The surface covered here is a largely helical, lysine-rich face of a Dabb family protein from Brachymonas, with a few acidic and apolar residues set among the lysines. The binder is a nanobody. Structures and effects alike are computed, and no experiment has confirmed any of them.

Target sequence: MIKHIVIWSLHNPADAPRMKELLESCRHCVPGIITLEVGLRSDGLEANADIVLYSVFEDKAALDAYQDHPDHMAVKAKVKPMCSSRTVLDYAA

Starting nanobody sequence: DVQLVESGGGSVQAGGSLRLSCAASGKIFDDYAMGWFRQAPGKEREGVAAGRVSRPKPYYADSVKGRFTVSLDNAENTVYLQMNSLKPEDTALYYCAAFESPGTRDDDDEEKDYWGQGTQVTVSS

In silico complex, binder last:
């Protein structure tokens, strides 16, 4: 399985709910997405960033299909201007 | 730098066909996913079709699957969109875009995406 973890900070924190909605719209865009979860800041928990994508793919091919899907590319184009930073860590588990 | 120039837009009656072309400057096909996107008046931009030379199976939005075909000509540095069985709801400004591969982090590098100016497709009923 491949874990695809992305953490963003936003120029405007008010964009977080919209960005979450956009990211979640890709949940079923390709076969082999096992988990796609978007987390925001929670009251009482430490955060030095604004949004996390926690996603799990069957294999590398499923991750690559997700990255290359036009629905995902359209979402990426919309969310990129909202973000001030992006950190990614992909790993096999 | 990458420049993208679309052509082939126009007006057609429902059921008709059009072929859009996107000429890319520079040597981009190995490192970029290429795709077509559209925006109708009052709507958000949406993905239509995308492909990559290194992964030859293209992907399509559900609304166009079976009617539209994207193809990449690496020798001509050009992406095509063949649009058949056009419907009035296909009316939109169509953009070509190139997306740099997700890579390892670079210090000053941002992932770059490049967009053309768009070509209008109008489908009358």
């Amino acid at each position: 399985m491949i874990k695809h973890i992305v953490i963003w900070s936003l120029h405007n924190p008010a964009d977080a709910p919209r960005m979450k909605e956009l990211l979640e719209s890709c949940r079923h865009c390709v076969p082999g997405i096992i988990t796609l979860e978007v987390g925001l800041r929670s009251d009482g928990l430490e955060a030095n960033a604004d949004i996390v994508l926690y996603s799990v793919f069957e294999d590398k091919a499923a991750l690559d299909a997700y990255q290359d899907h036009p629905d995902h590319m359209a979402v990426k184009a919309k969310v990129k201007p909202m973000c001030s930073s992006r950190t990614v860590l992909d790993y096999a588990a | 730098d990458v420049q993208l120039v679309e052509s082939g837009g126009g007006s057609v009656q429902a059921g008709g066909s059009l072929r859009l072309s996107c000429a890319a400057s520079g040597k981009i096909f190995d490192d970029y996913a290429m795709g077509w996107f559209r925006q109708a008046p009052g709507k958000e931009r949406e993905g239509v079709a995308a492909g990559r030379v290194s992964r030859p199976k293209p992907y399509y939005a559900d609304s166009v699957k079976g009617r539209f075909t994207v193809s990449l000509d690496n020798a001509e540095n050009t992406v095509y969109l063949q649009m058949n069985s056009l419907k009035p709801e296909d009316t939109a400004l169509y953009y070509c875009a190139a997306f740099e591969s997700p890579g390892t982090r670079d210090d000053d590098d941002e992932e770059k995406d490049y967009w053309g100016q768009g070509t209008q497709v109008t489908v009358s009923s």

Numbering is sequential along each chain, so nanobody positions do not follow an antibody scheme. In the starting model, the nanobody reaches the target in three ways. Arg52 and Arg55 in CDR2 pair with the target's Asp68 and Asp64. Glu44 in the framework, with Glu111 and Asp113 in CDR3, pairs with target Arg18, Lys76, Lys78 and Lys80. Between these charged groups, Ala33, Phe37, Ala50 and Phe99 gather around target Met73, while Tyr59 lies against Ala65, Asp68 and His69 and Trp115 against Ala77. This design is the first current lead.

## Step 1: CDR2 and CDR3 together

The mutations are Arg52→His, Arg55→Gly and Phe99→His. Arg52 pairs with target Asp68. Arg55 pairs with Asp64 but also sits near the like-charged Lys60, and Phe99 rests against Met73.

The sequence containing all three is predicted to bind the target far more loosely, so the lead stays. The model no longer settles on a trustworthy arrangement, and no new contacts can be read. A likely factor is the loss of positive charge opposite the target's aspartates, though the three changes cannot be separated.

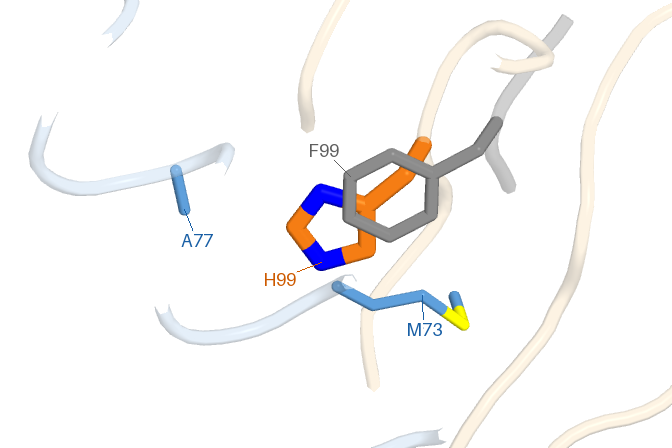
Close-up of Phe99→His, with the old side chain in gray, the new one in orange and target residues Met73 and Ala77 in blue. Each close-up shows one of several predicted models, with close polar atoms joined by dashes; the discussion ignores those that don't recur across predictions.

## Step 2: a polar side chain at position 50

The mutation is Ala50→Asn, in CDR2. Ala50 sits against target Pro70 and Met73.

For the Ala50→Asn variant, the predicted strength of binding shrinks plainly, and the lead is kept. Asn50 hydrogen-bonds to the backbone of target Asp68 and still touches Pro70, but it loses Met73. Arg45's backbone hydrogen bond to Lys78 also disappears. A polar side chain probably suits this apolar spot poorly, and the new hydrogen bond does not make up for it.

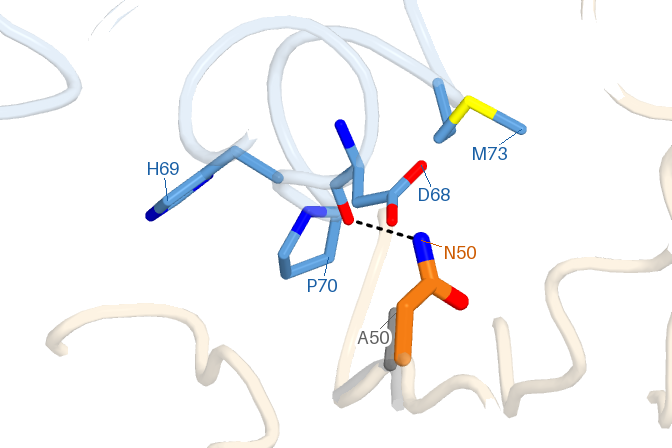
Close-up of Ala50→Asn with target residues Asp68, His69, Pro70 and Met73.

## Step 3: one acid for another in CDR3

The mutation is Asp109→Glu. Asp109 makes no lasting contact with the target.

With Asp109→Glu applied, binding to the target is presumably maintained, and the lead does not change. Glu109 makes no lasting contact either. The charge is the same and the position lies away from the interface, which probably explains the small effect.

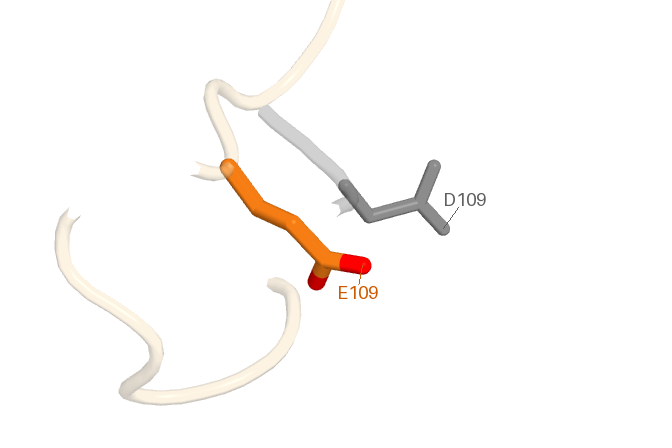
Close-up of Asp109→Glu, where no target residue is close enough to be drawn.

## Step 4: bulk at 50, charge at 55 and 113

The mutations are Ala50→Phe, Arg55→Gln and Asp113→Ser. Ala50 touches target Pro70 and Met73, Arg55 pairs with Asp64, and Asp113 pairs with Lys80.

The combined effect on target engagement is predicted to be a large reduction relative to the current lead, which stays in place. The modelled complex is too uncertain to show what the new residues touch. Two charged partners are gone, which probably hurts, but the larger Phe50 could be equally to blame.

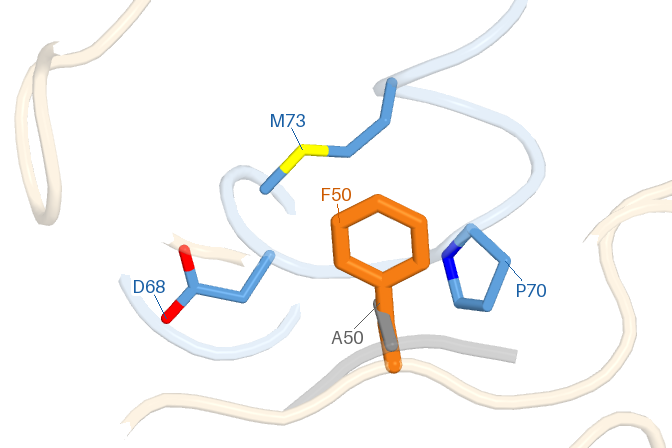
Close-up of Ala50→Phe with target residues Asp68, Pro70 and Met73.

## Step 5: one change in each CDR

The mutations are Ala33→Ile in CDR1, Arg52→Asn in CDR2 and Glu111→Tyr in CDR3. Ala33 rests against target Met73 and Arg52 pairs with Asp68. Glu111 pairs with Lys76, and its backbone hydrogen-bonds to Lys80.

The sequence containing these mutations is predicted to bind the target much more loosely, and the lead is retained. Again no dependable arrangement emerges. Losing a positive charge near Asp68 and a negative one near Lys76 is a plausible cause, but the trio hides what Ile33 does alone.

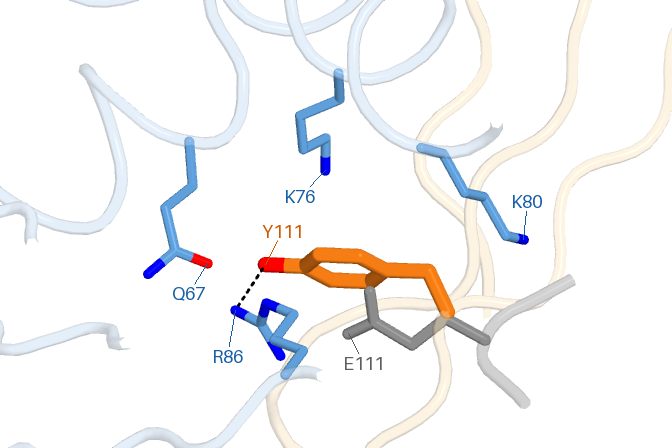
Close-up of Glu111→Tyr with target residues Gln67, Lys76, Lys80 and Arg86.

## Step 6: positions 50, 55 and 111

The mutations are Ala50→Val, Arg55→Tyr and Glu111→Gln. The old residues touch Pro70 and Met73, pair with Asp64, and pair with Lys76, respectively.

For this triple variant, the predicted strength of binding shrinks greatly, and the lead is unchanged. The new contacts cannot be read with any confidence. Tyr55 and Gln111 are both uncharged, so two salt bridges are no longer possible, which probably matters; Val50's share is unknown.

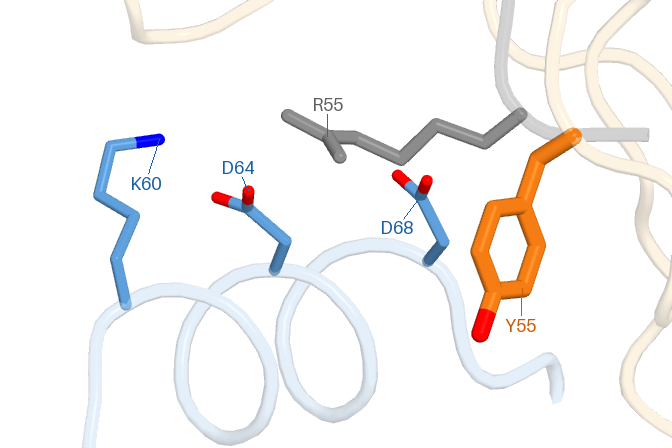
Close-up of Arg55→Tyr, laid onto the earlier design's pose, with target residues Lys60, Asp64 and Asp68.

## Step 7: two aromatic positions and Asp113

The mutations are Tyr59→His, Phe99→Trp and Asp113→Gly. Tyr59 lies against target Ala65, Asp68 and His69, Phe99 against Met73, and Asp113 pairs with Lys80.

With these three applied, binding to the target is presumably maintained, and the lead stays. The nanobody shifts on the surface. His59 keeps all three of Tyr59's contacts, and Trp99 keeps Met73 while adding a hydrogen bond to Asp68. Gly113 makes no lasting contact. Ala50 loses Met73, Glu111 its backbone hydrogen bond to Lys80, and Trp115 its contact with Ala77. Gains and losses may roughly cancel.

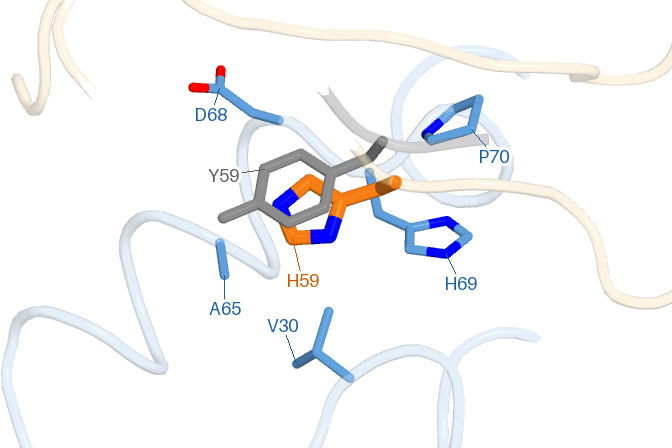
Close-up of Tyr59→His with target residues Val30, Ala65, Asp68, His69 and Pro70.

## Step 8: both CDR2 arginines and Pro102

The mutations are Arg52→Lys, Arg55→His and Pro102→Gln. Arg52 pairs with target Asp68, Arg55 pairs with Asp64, and Pro102 in CDR3 only grazes Gln67 and Lys76.

The combined effect on target engagement is predicted to be a plain reduction relative to the current lead, which is kept. Lys52 still touches Asp68, but without a salt bridge, while His55 and Gln102 have no lasting contact. Weaker pairing with the aspartates is the likeliest reason, though the changes are not isolated.

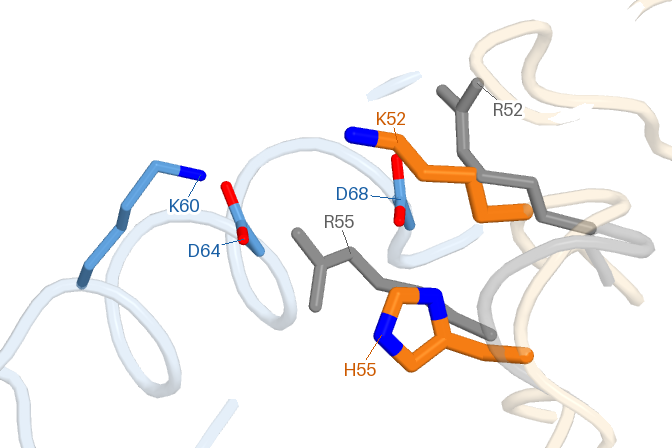
Close-up of Arg55→His and Arg52→Lys with target residues Lys60, Asp64 and Asp68.

## Step 9: three charged residues

The mutations are Arg55→Ala, Glu111→Ser and Asp113→Ser. The old side chains pair with target Asp64, Lys76 and Lys80, respectively.

The sequence containing all three is predicted to bind the target far more loosely, and the lead remains. The model offers no reliable view of the new side chains. None of them carries a charge, so the loss of three salt bridges is a reasonable explanation for the set as a whole.

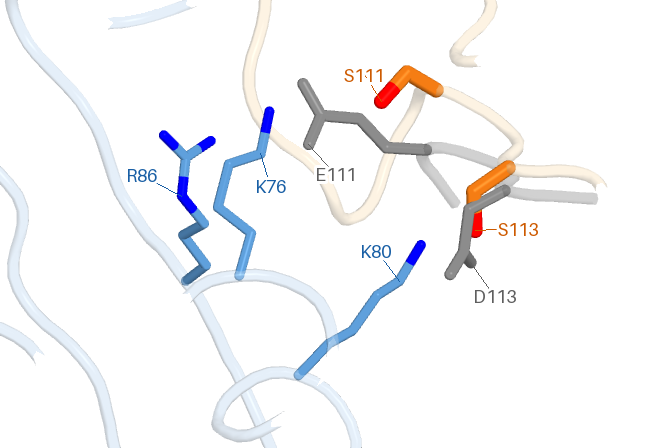
Close-up of Glu111→Ser and Asp113→Ser with target residues Lys76, Lys80 and Arg86.

## Step 10: Arg52 alone

The mutation is Arg52→Ile. Arg52 pairs with target Asp68.

For the Arg52→Ile variant, the predicted strength of binding shrinks greatly, and the lead holds. The arrangement is again too uncertain to read. With nothing else changed, the effect belongs to this position: isoleucine has no charge to offer Asp68, which is probably the reason.

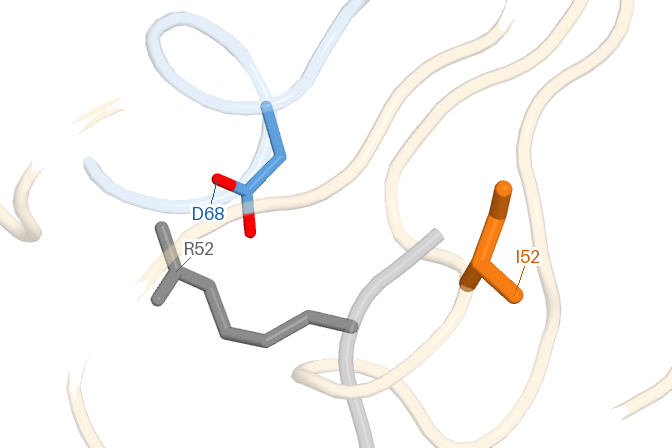
Close-up of Arg52→Ile with target residue Asp68.

## Step 11: a larger apolar residue at position 50

The mutation is Ala50→Ile. Ala50 touches target Pro70 and Met73.

With Ala50→Ile applied, binding to the target is presumably maintained, and the lead does not change. Ile50 keeps both contacts and adds Asp68, while Arg45 loses its backbone hydrogen bond to Lys78 and Tyr59 its contact with His69. An apolar side chain probably fits here, with the added contact offset elsewhere.

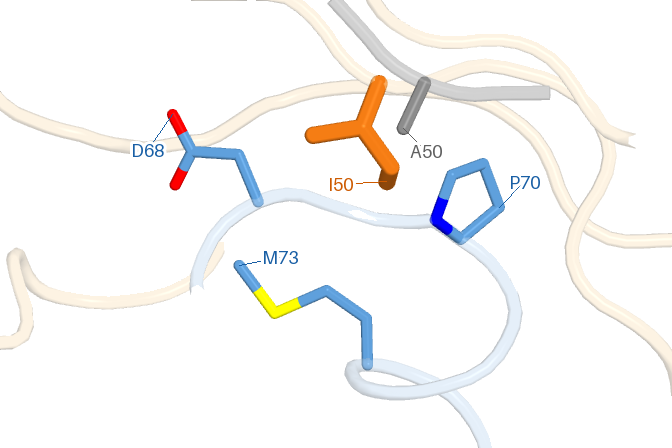
Close-up of Ala50→Ile with target residues Asp68, Pro70 and Met73.

## Step 12: a longer acid at position 113

The mutation is Asp113→Glu, in CDR3. Asp113 pairs with target Lys80.

The effect of Asp113→Glu on target engagement is predicted to be a plain improvement relative to the current lead, so this variant becomes the new lead. Glu113 makes only marginal contact with Lys76, Ala77 and Lys80, and the salt bridge is gone. Arg55 is no longer close to Lys60. These contacts do not clearly explain the gain.

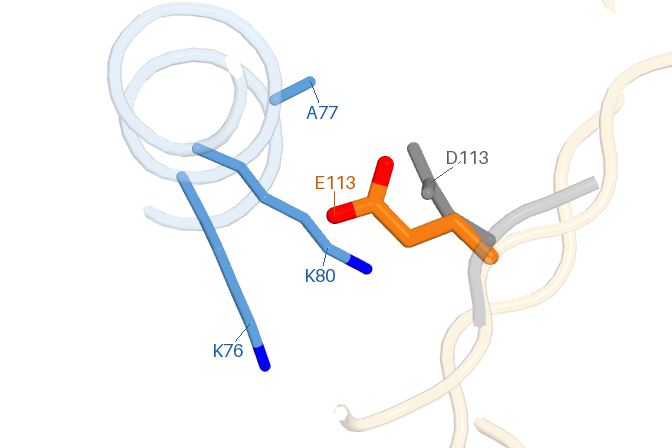
Close-up of Asp113→Glu with target residues Lys76, Ala77 and Lys80.

## Step 13: Arg55 alone

The mutation is Arg55→Phe. In the current lead, Arg55 lies against target Asp64 and pairs with Asp68.

The sequence containing Arg55→Phe is predicted to bind the target far more loosely, and the lead is kept. Phe55 has only a marginal contact with Asp68. An uncharged aromatic ring cannot replace arginine's pairing with an aspartate, which probably accounts for the loss.

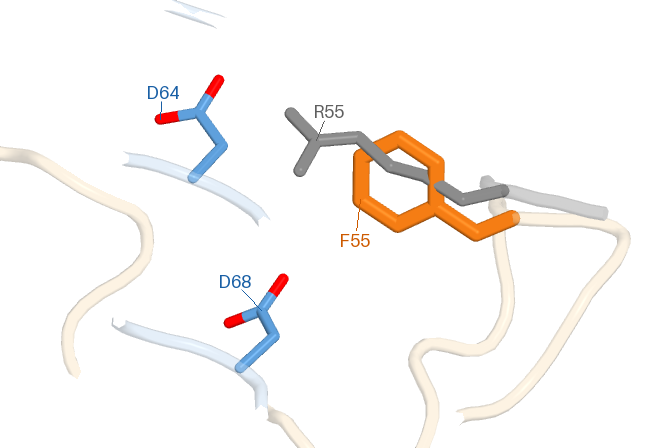
Close-up of Arg55→Phe with target residues Asp64 and Asp68.

## Step 14: CDR1 with two CDR3 positions

The mutations are Ala33→Ile, Ser101→Ile and Glu110→Asp. Ala33 rests against target Met73; the other two old residues have no lasting contact.

For this triple variant, the predicted strength of binding grows plainly, and it becomes the new lead. Ile33 keeps Met73 and adds Asp68, while Ile101 and Asp110 remain without lasting contacts. Arg55 is again near Lys60, and Trp115 loses Ala77. The larger apolar side chain at 33 may help against Met73, but the three mutations are not separated.

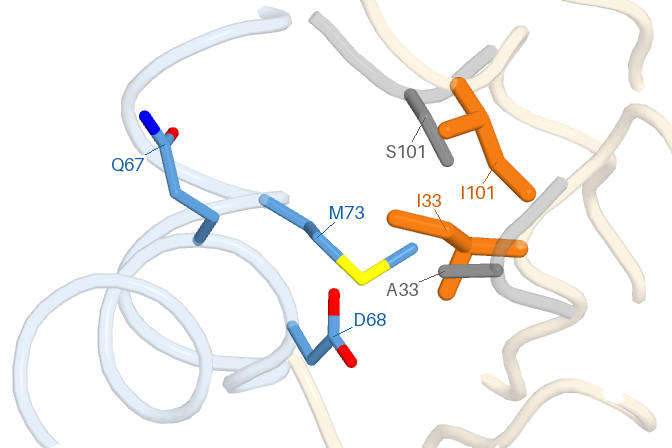
Close-up of Ala33→Ile and Ser101→Ile with target residues Gln67, Asp68 and Met73.

## Step 15: positions 28, 33 and 113

The mutations are Ile28→Val, Ile33→Ala and Glu113→Asp; the last two restore the starting residues. Ile28 in CDR1 has no lasting contact, Ile33 touches target Asp68 and Met73, and Glu113 rests against Ala77.

With these applied, binding to the target is presumably much reduced, and the lead stays. Val28 has no lasting contact and Ala33 only a slight one with Met73. Asp113 regains its salt bridge to Lys80, and Trp115 regains Ala77. Arg55 now lies against Asp68, while Arg52 gives up part of its contact there. The smaller apolar surface at 33 may contribute, but no single change can be blamed.

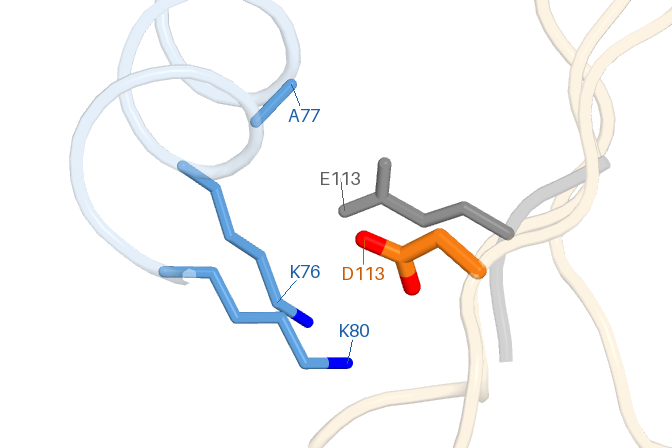
Close-up of Glu113→Asp with target residues Lys76, Ala77 and Lys80.

## Step 16: Ile28 alone

The mutation is Ile28→Thr. Ile28 makes no lasting contact with the target.

The effect of Ile28→Thr on target engagement is predicted to be comparable to the current lead, which is kept. Thr28 makes no lasting contact either, and Arg52 loses some of its contact with Asp68. The position's distance from the target probably explains the small effect.

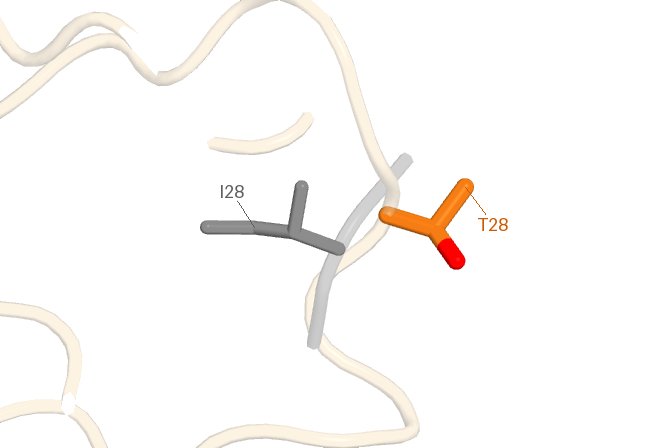
Close-up of Ile28→Thr, where no target residue is close enough to be drawn.

## Step 17: three positions away from the contact

The mutations are Ile28→Thr, Pro58→Arg in CDR2 and Asp106→Ser in CDR3. None of the old residues makes a lasting contact with the target.

The sequence containing all three is predicted to bind the target more tightly, by a plain margin, and becomes the new lead. None of the new residues makes a lasting contact, and Arg52 again loses some of its contact with Asp68. Ile28→Thr alone changes little, so the gain probably depends on Pro58→Arg, Asp106→Ser or both. The contacts do not show how.

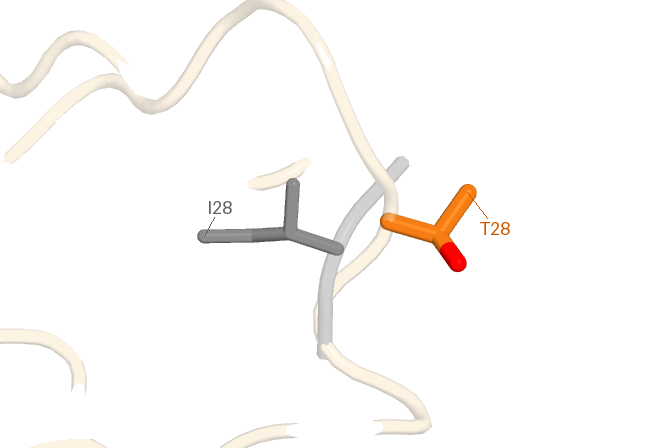
Close-up of Ile28→Thr in this triple variant, where no target residue is close enough to be drawn.

## The final design

The step 17 variant is the overall best, with a large predicted improvement over the starting nanobody. It carries Ile28→Thr, Ala33→Ile, Pro58→Arg, Ser101→Ile, Asp106→Ser, Glu110→Asp and Asp113→Glu.

Final nanobody sequence: DVQLVESGGGSVQAGGSLRLSCAASGKTFDDYIMGWFRQAPGKEREGVAAGRVSRPKRYYADSVKGRFTVSLDNAENTVYLQMNSLKPEDTALYYCAAFEIPGTRSDDDDEKEYWGQGTQVTVSS

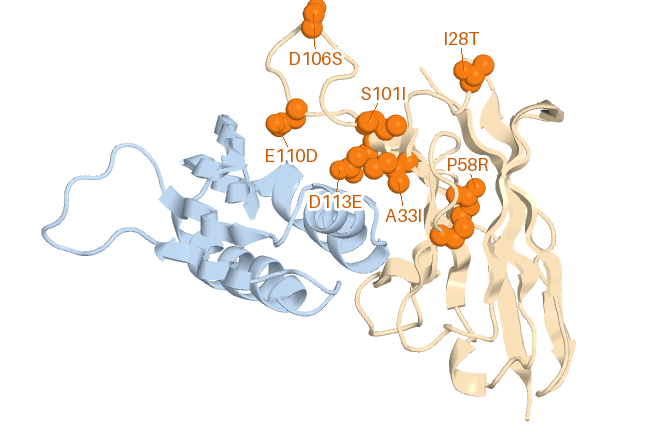
The whole final complex, with the target in pale blue, the binder in pale orange and the side chains that differ from the start as orange spheres.

## What this target wants from a binder

The predictions favor arginine at binder positions 52 and 55, facing target Asp64 and Asp68. Arg52→Ile and Arg55→Phe are each heavily penalized alone, and every other replacement at these positions appears in a losing combination. Even lysine at 52 does so, although His55 and Gln102 accompany it.

Around target Met73, the predictions favor apolar side chains. At position 50, alanine and isoleucine perform alike and asparagine does worse; phenylalanine and valine appear only in losing combinations, so their own effects are unknown. Isoleucine at 33 looks promising but is never isolated. At 99, phenylalanine or tryptophan seems acceptable, while histidine is seen only in a losing set. Histidine at 59 keeps tyrosine's contacts, in a combination that breaks even.

Facing the target's lysines, an acid at 111 is the cautious choice, since all its replacements lose, though always in company. At 113, glutamate is favored over aspartate in the starting background, even without the salt bridge to Lys80, so counting salt bridges is a poor guide there. Glu44, which pairs with target Arg18 and Lys78, is never varied, so its importance is untested.

What to avoid, then, is removing the CDR2 arginines or placing a polar asparagine at 50. Positions without direct contact still deserve attention: some change nothing, yet the last gain comes from a set of them, for reasons the contacts leave open.